# Substitutions in a minibinder against an actinomycete HIT family protein

The target is a histidine triad (HIT) family protein from Actinomycetes.

Target sequence: METPVDAGMCLDGTMSPTHEPPDYDCPFCCLISGDATGLTNQRDVVRRTSGATAIMSPHWWLHNPAHVIVVPNTHHENLYDLPAPAGHAVSDLVREMAVALRHVYDCEGITTNQNNEPAGYQDVWHFHVHVLPRYRADGLYRTAPQVRLSSVDERAPYLDRLADYFAQRS

Starting binder sequence: MSKEDKDISFQFARIYKLFKVLGRNGIKLPDEFVEVLSEYKQKALKYLREGNYEKFTKVMEEAYNYAKKYYSDRGINLDELFKK

Structure prediction before any mutation:
């Protein structure tokens, strides 16, 4: 199939913002295709649907460990270029993850956020929604400077609990 | 896209590609390596929040050079692996 327009071009022929470098080696596409990224591997994949994939984040906020990231299975850089079917698939899986986290983590609330462009703090050029467990007085927005990388060993027990949750509902 | 935006994009893309290349080749990421990279990430994000793009770039390049040396000391040439 030949595309009629270049990547990043809007339907009206104007260029939408794009920050993805040429030949971008997308870490989310890598995980979706069954590979590993070094920081994350297939064990971190929490849930797959026909349109979207949920992955446990290796980057943990101080009081909000083990949040998940939901991505469309097809590569779309940001919110502006996200086709409606991909957006719907992501939204459906975000809802499913929010319910799962509330049950499994017994958290008191859920925050979702999504970043676009460098000024919006996007750091991976594939649309993704963070689904974060919240607890009263957890100070999510104040603890951003304390975001750290989690280890495989730290993630394992949370991944096991989420896997059990989904196995019981299959 | 501004020069700063292009550089930010490149720096993030390169460091994530580093992790992918290591993982694809079955090369372990020991805890001490990951912890040092986490410290670089926190420092880089601090400068990015301050709008200090020059220092952001410098820290990200230091992180990449640290990774190259870490694995070079262990007999692994990252530049060679990046060739695919």
């Amino acid at each position: 199939m030949e595309t009629p327009v270049d990547a990043g071009m809007c339907l009206d022929g104007t260029m939408s913002p794009t920050h993805e470098p040429p030949d971008y080696d997308c870490p989310f596409c890598c995980l979706i295709s069954g590979d590993a990224t070094g920081l994350t591997n297939q064990r971190d994949v929490v849930r797959r649907t026909s349109g979207a994939t949920a992955i446990m984040s290796p980057h943990w906020w101080l009081h909000n460990p083990a949040h998940v990231i939901v991505v469309p299975n097809t590569h779309h850089e940001n919110l502006y270029d996200l086709p409606a079917p991909a957006g719907h698939a992501v939204s459906d899986l975000v809802r499913e993850m929010a319910v799962a986290l509330r049950h499994v983590y017994d958290c008191e609330g859920i925050t979702t956020n999504q970043n676009n462009e460098p000024a919006g703090y996007q750091d991976v050029w594939h649309f993704h929604v963070h689904v974060l467990p919240r607890y009263r007085a957890d100070g999510l927005y104040r603890t951003a400077p304390q975001v750290r990388l989690s280890s495989v060993d730290e993630r394992a027990p949370y991944l096991d609990r989420l896997a059990d949750y989904f196995a019981q509902r299959s | 896209m501004s020069k700063e935006d292009k550089d930010i994009s490149f720096q993030f893309a390169r460091i994530y590609k580093l992790f992918k290349v290591l993982g694809r080749n079955g090369i372990k990421l020991p805890d001490e390596f990951v912890e040092v990279l986490s410290e670089y990430k926190q420092k880089a994000l601090k400068y990015l929040r301050e709008g200090n793009y020059e220092k952001f770039t410098k820290v990200m390049e230091e992180a990449y050079n640290y990774a190259k040396k870490y694995y070079s000391d262990r007999g692994i040439n990252l530049d060679e692996l990046f060739k695919k």

All structures and effects on binding described here were computed, and none was measured.

## I8M, A13R, Y16N and R49E

The first mutant changed four binder residues. On helix 1, Ile8 had rested against the target's Pro118, and Ala13 against Pro21 and Tyr24. Tyr16 had touched Pro27, Asp123 and Val124 and hydrogen-bonded to His59 and Asp123, while Arg49, on helix 2, lay against Tyr121.

The calculation strongly disfavored the combination and gave no reliable complex. Asparagine probably could not reach all of Tyr16's partners, and arginine may have crowded the space around Ala13, but neither effect was tested alone.

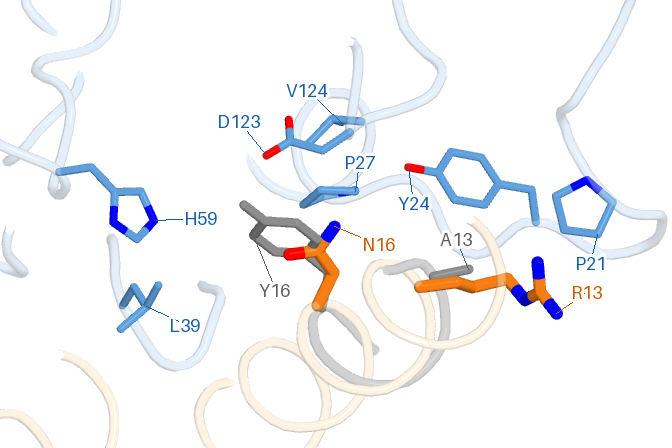
Y16N and A13R near the target's Pro21, Tyr24, His59 and Asp123, with old side chains in gray, new ones in orange and target residues in blue. Dashes in these pictures mark polar contacts in a single prediction; the text goes by what most predictions agree on, which may be fewer bonds.

## Q42R

The binder's Gln42, on helix 2, had hydrogen-bonded to the backbone of the target's Val147. The calculation was essentially indifferent to arginine here, and the starting sequence remained the working design. Arg42 kept the bond and added contacts with Pro145 and Gln146. Both side chains can donate a hydrogen bond, which may have mattered more than the extra reach.

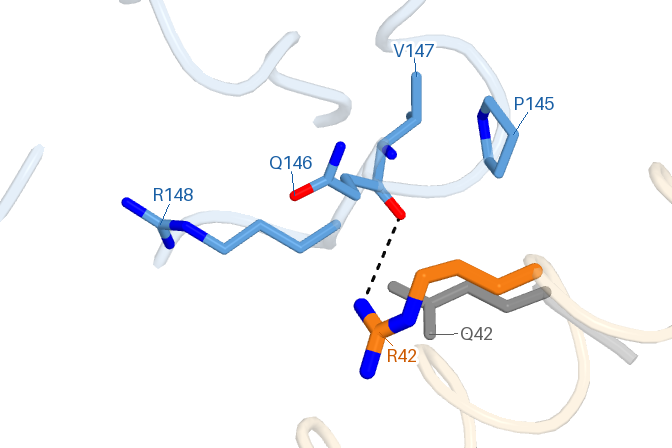
Q42R beside target residues Pro145 through Arg148.

## S9M

Ser9, on the binder's first helix, had hydrogen-bonded to the backbone of the target's His19 and sat against Trp125. Methionine was heavily disfavored, and the binder could no longer be placed with confidence. The likely reason was size, since a serine this close to the target's main chain may leave little room for a long side chain.

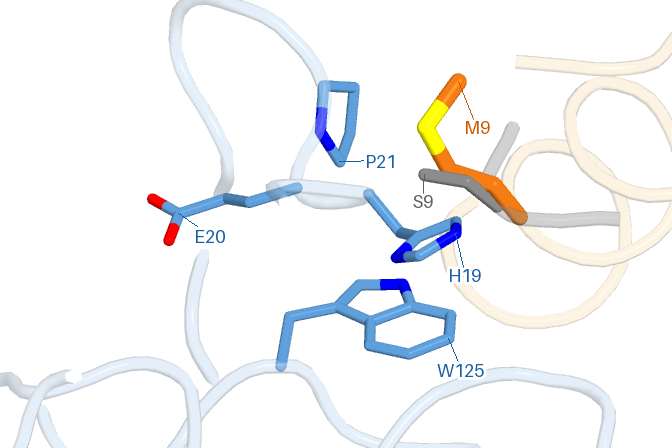
S9M with the target's His19, Glu20, Pro21 and Trp125.

## K20L

Further along helix 1, Lys20 had touched the target's Cys30, formed a salt bridge with Asp25 and made a main-chain hydrogen bond with Thr37. Leucine was favored by a wide margin, and this mutant became the working design.

Leu20 kept the main-chain bond and nestled among Asp25, Pro27, Cys30 and Thr37, while the binder's Lys17 took over the salt bridge. A branched hydrocarbon presumably suited the nonpolar proline and cysteine better than lysine had, and Asp25 still had a charged partner.

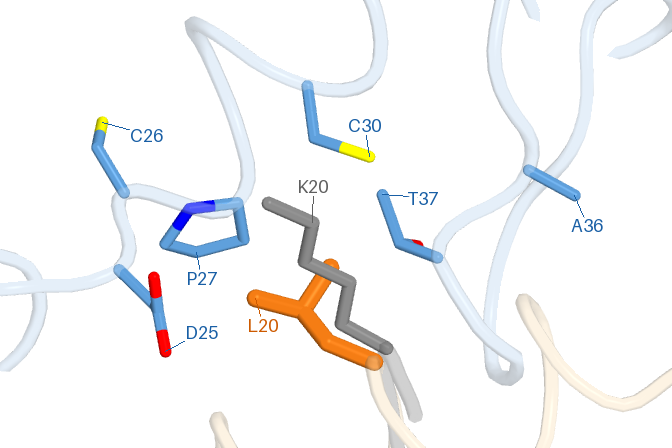
K20L among the target's Asp25, Pro27, Cys30 and Thr37.

## V34F

Val34, on the binder's second helix, had made contact with the target's Leu149. The calculation disfavored phenylalanine, so valine stayed.

The ring reached Leu39 as well as Leu149, but further along the helix the binder's Lys41 lost touch with Val147, and Gln42 lost a hydrogen bond it had by then formed to the Gln146 backbone. The added bulk may have nudged helix 2 away from this target loop.

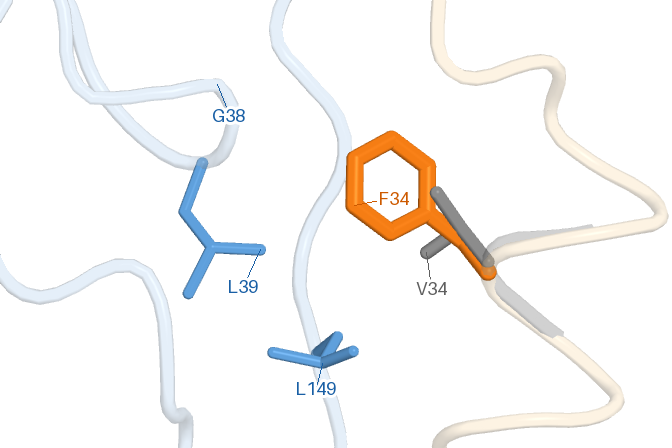
V34F near the target's Gly38, Leu39 and Leu149.

## F12K, K17T, L29F and D31K

In the working design, Phe12 lay against the target's Asp123 and Lys17 paired with Asp25. Leu29, in the loop after helix 1, touched Gly38, and Asp31 only grazed Ser151.

Replacing all four was sharply disfavored, and no dependable binding mode emerged. Lysine might seem a natural partner for Asp123, but the mutant gave up an aromatic surface at 12 and a positive charge at 17. Either loss could have contributed, as could the other two substitutions.

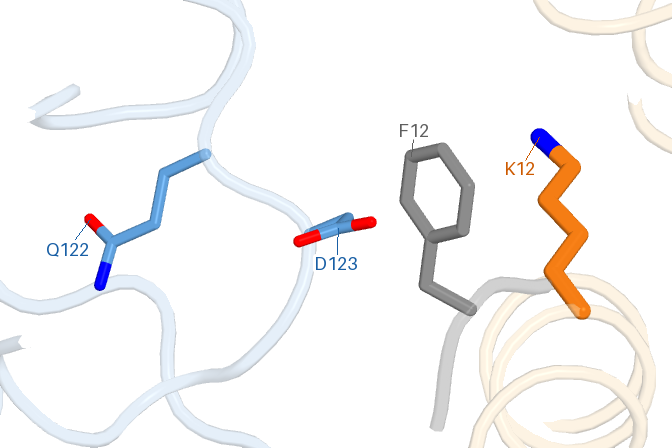
F12K near the target's Gln122 and Asp123, with the mutant superimposed on the earlier design's pose.

## L20A

This substitution shortened the binder's Leu20, which had touched the target's Asp25, Pro27, Cys30 and Thr37. The calculation came down heavily against it, and leucine was retained.

Ala20 kept only the main-chain bond to Thr37. Asp25 still had a salt bridge, now from the binder's Arg24 in place of Lys17, so the lost packing was the likelier cause. Leucine's advantage over lysine apparently came from filling this patch as well as from being uncharged.

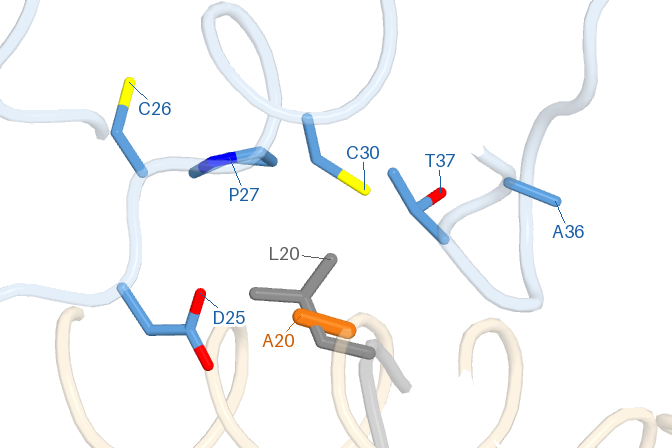
L20A beside the target's Asp25, Pro27, Cys30 and Thr37.

## S38A

Ser38, on binder helix 2, had touched the target's Arg148 and hydrogen-bonded to the Leu149 backbone. Removing its hydroxyl was disfavored by the calculation, and the serine was kept.

Ala38 made no persistent contact. The binder's Tyr16 also lost its bond to His59, and Lys41 came away from His59 and Val147. The hydroxyl may therefore have helped to position its neighbors in addition to making its own bond.

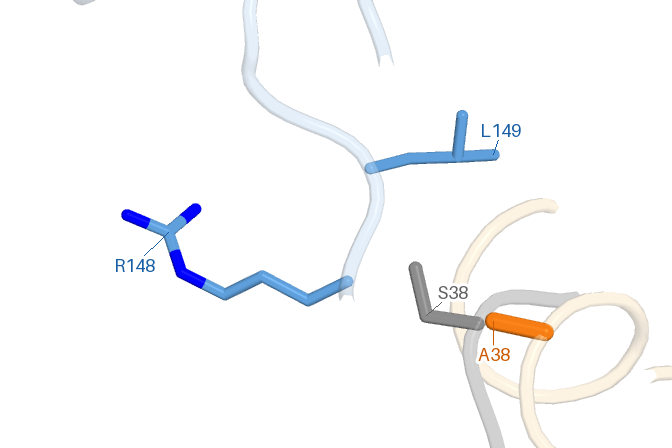
S38A opposite the target's Arg148 and Leu149.

## K41R, Q42W, L48K and R49F

All four substitutions fell on helix 2. Lys41 had touched the target's His59 and Val147, Gln42 had bonded to the backbone of Gln146 and Val147, and Leu48 and Arg49 had both leaned on Tyr121.

This mutant was strongly disfavored. Arg41 touched only His59, and Trp42 lay against Ala144 and Pro145 without either backbone bond. Lys48 left Tyr121 and bonded to the Pro118 backbone, while Phe49 stayed on Tyr121. Elsewhere in the binder, Leu29 reached Leu39, but Tyr16 lost its bond to His59. The missing hydrogen bonds plausibly outweighed the new contacts, though no single substitution could be blamed.

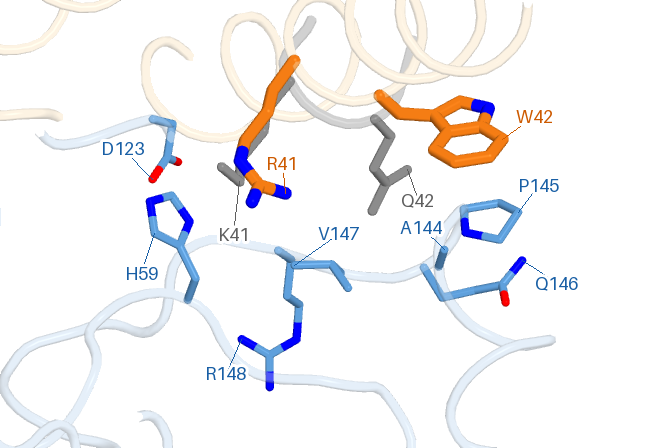
Q42W and K41R near the target's His59, Asp123 and Ala144 through Arg148.

## D31T

Asp31, near the start of binder helix 2, had only brushed the target's Ser151. Threonine was neither favored nor disfavored, and the working design was unchanged. Thr31 had no lasting contact, as might be expected at the rim of the interface.

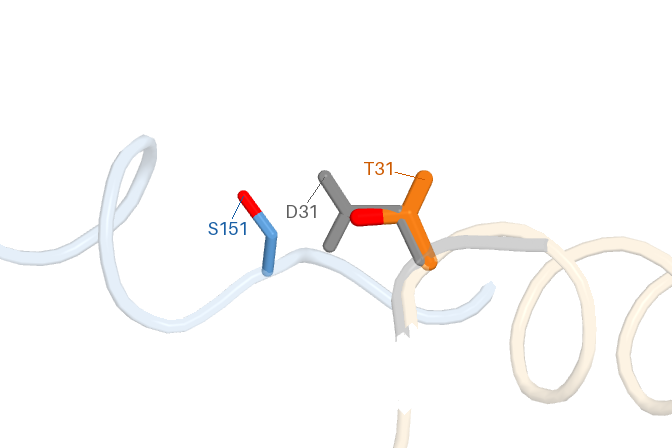
D31T near the target's Ser151.

## R49Y

The binder's Arg49 had touched only Tyr121 on the target. The calculation favored tyrosine in its place, and the substitution entered the working design.

Tyr49 kept that contact and extended to Ala144 and Pro145. Aromatic rings pack well against proline, and the broader nonpolar contact probably explained the gain. It came despite the loss of the bond from the binder's Gln42 to Gln146. Arg24 also replaced Lys17 as the partner of the target's Asp25.

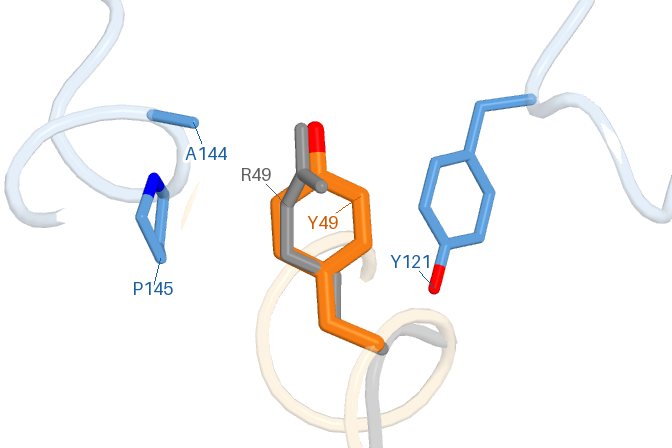
R49Y with the target's Tyr121, Ala144 and Pro145.

## S9A, G23S, V34L and K41R

On helix 1, Ser9 had touched the target's His19 and Trp125 and bonded to the His19 backbone, while Gly23 had skimmed Ala36, Thr37 and Gly38. On helix 2, Val34 had met Leu149, and Lys41 had touched His59 and Val147 and hydrogen-bonded to the histidine.

Together these substitutions were favored by the calculation, and all four were carried forward. Ala9 gave up the serine's bond but stayed against both rings, and its main chain hydrogen-bonded to Trp125. Ser23 remained marginal, and Leu34 kept Leu149. Arg41 touched His59 and formed a salt bridge with Asp123. The binder's Gln42 regained its bond to Gln146, although Ser38 lost contact with Arg148.

The credit could not be divided. The salt bridge may have helped, but it had not formed in the earlier, disfavored mutant containing K41R. The acceptance of alanine at 9 suggested that small size mattered more there than a hydroxyl.

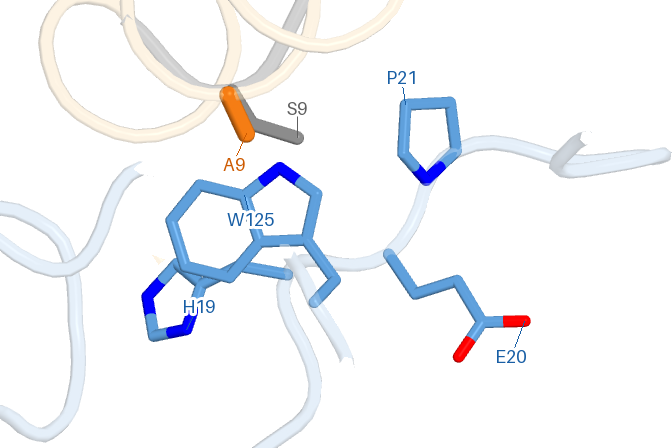
S9A beside the target's His19, Glu20, Pro21 and Trp125.

## I8V, Y16L, R41L and Q42M

The binder's Ile8 had rested on the target's Pro118. Tyr16 had touched Leu39, Asp123 and Val124 and bonded to His59 and Asp123. Arg41 had met those last two residues as well, and Gln42 had bonded to the backbone of Gln146 and Val147.

The calculation strongly disfavored this set and found no convincing pose, so it was dropped. Three of the substitutions replaced hydrogen-bonding side chains with nonpolar ones, which probably left polar target groups without partners, though their separate costs were unknown.

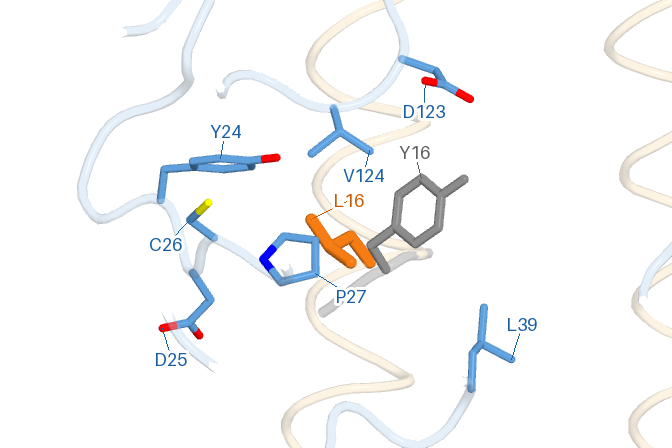
Y16L near the target's Pro27, Leu39, Asp123 and Val124, with the mutant overlaid on the earlier design's pose.

## F19Y

Phe19, on binder helix 1, had lain against the target's Leu39. Tyrosine made no appreciable difference to the calculation and was not adopted. Its ring made the same contact, and the hydroxyl found no partner on the target.

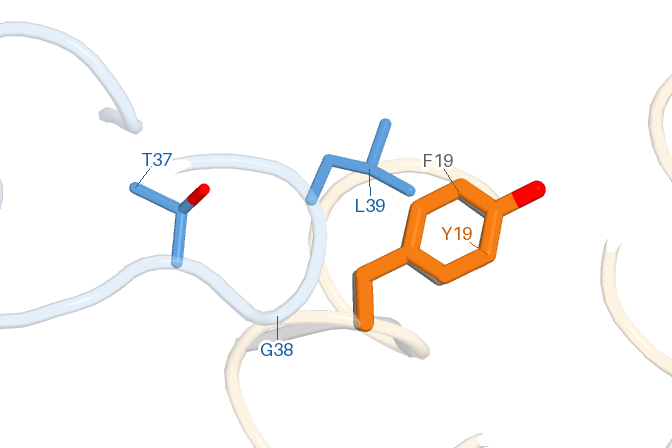
F19Y near the target's Thr37, Gly38 and Leu39.

## M1R

The binder's N-terminal Met1 had touched the target's His19. With arginine there, the calculation showed no real preference, and methionine stayed. Arg1 also lay against His19, suggesting that either long, flexible side chain could serve.

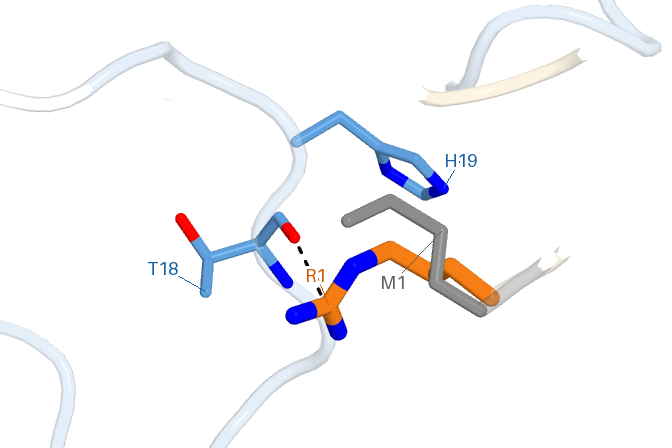
M1R beside the target's Thr18 and His19.

## The final design

The best design carried S9A, K20L, G23S, V34L, K41R and R49Y. The calculation favored it strongly over the start and modelled its interface with confidence.

Final binder sequence: MSKEDKDIAFQFARIYKLFLVLSRNGIKLPDEFLEVLSEYRQKALKYLYEGNYEKFTKVMEEAYNYAKKYYSDRGINLDELFKK

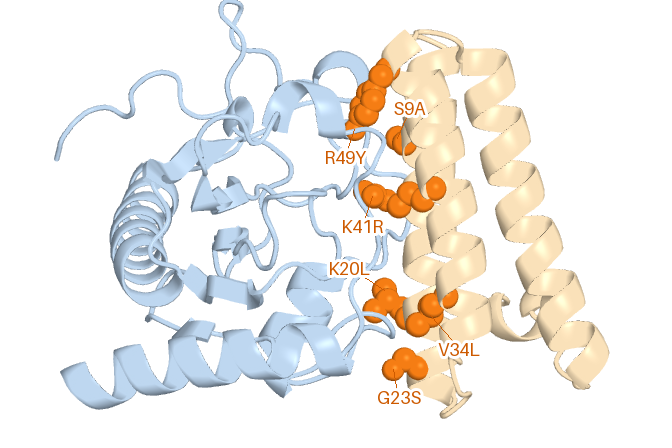
The whole final complex, with the target in pale blue, the binder in pale orange and side chains that differ from the start as orange spheres.

## What this target wants from a binder

The predictions favored nonpolar side chains fitted to the available space. Binder position 20 did best with leucine against the target's Pro27 and Cys30, and position 49 with tyrosine spanning Tyr121, Ala144 and Pro145. Position 9 suited a small residue against His19 and Trp125, and position 34 an aliphatic one against Leu149.

They also favored keeping the polar contacts. The binder's Ser38 and a hydrogen-bond donor at 42 engaged the target backbone between Gln146 and Leu149, while Lys17 or Arg24 paired with Asp25. Tyr16 and Arg41 met the target's His59 and Asp123, with Phe12 alongside, although those three positions were changed only in combinations. The substitutions tried at 1, 19 and 31 mattered little.

On these predictions, the things to avoid were bulk at 9, phenylalanine at 34, alanine at 20 or 38, and, less certainly, replacing Tyr16 or removing several hydrogen-bonding side chains at once.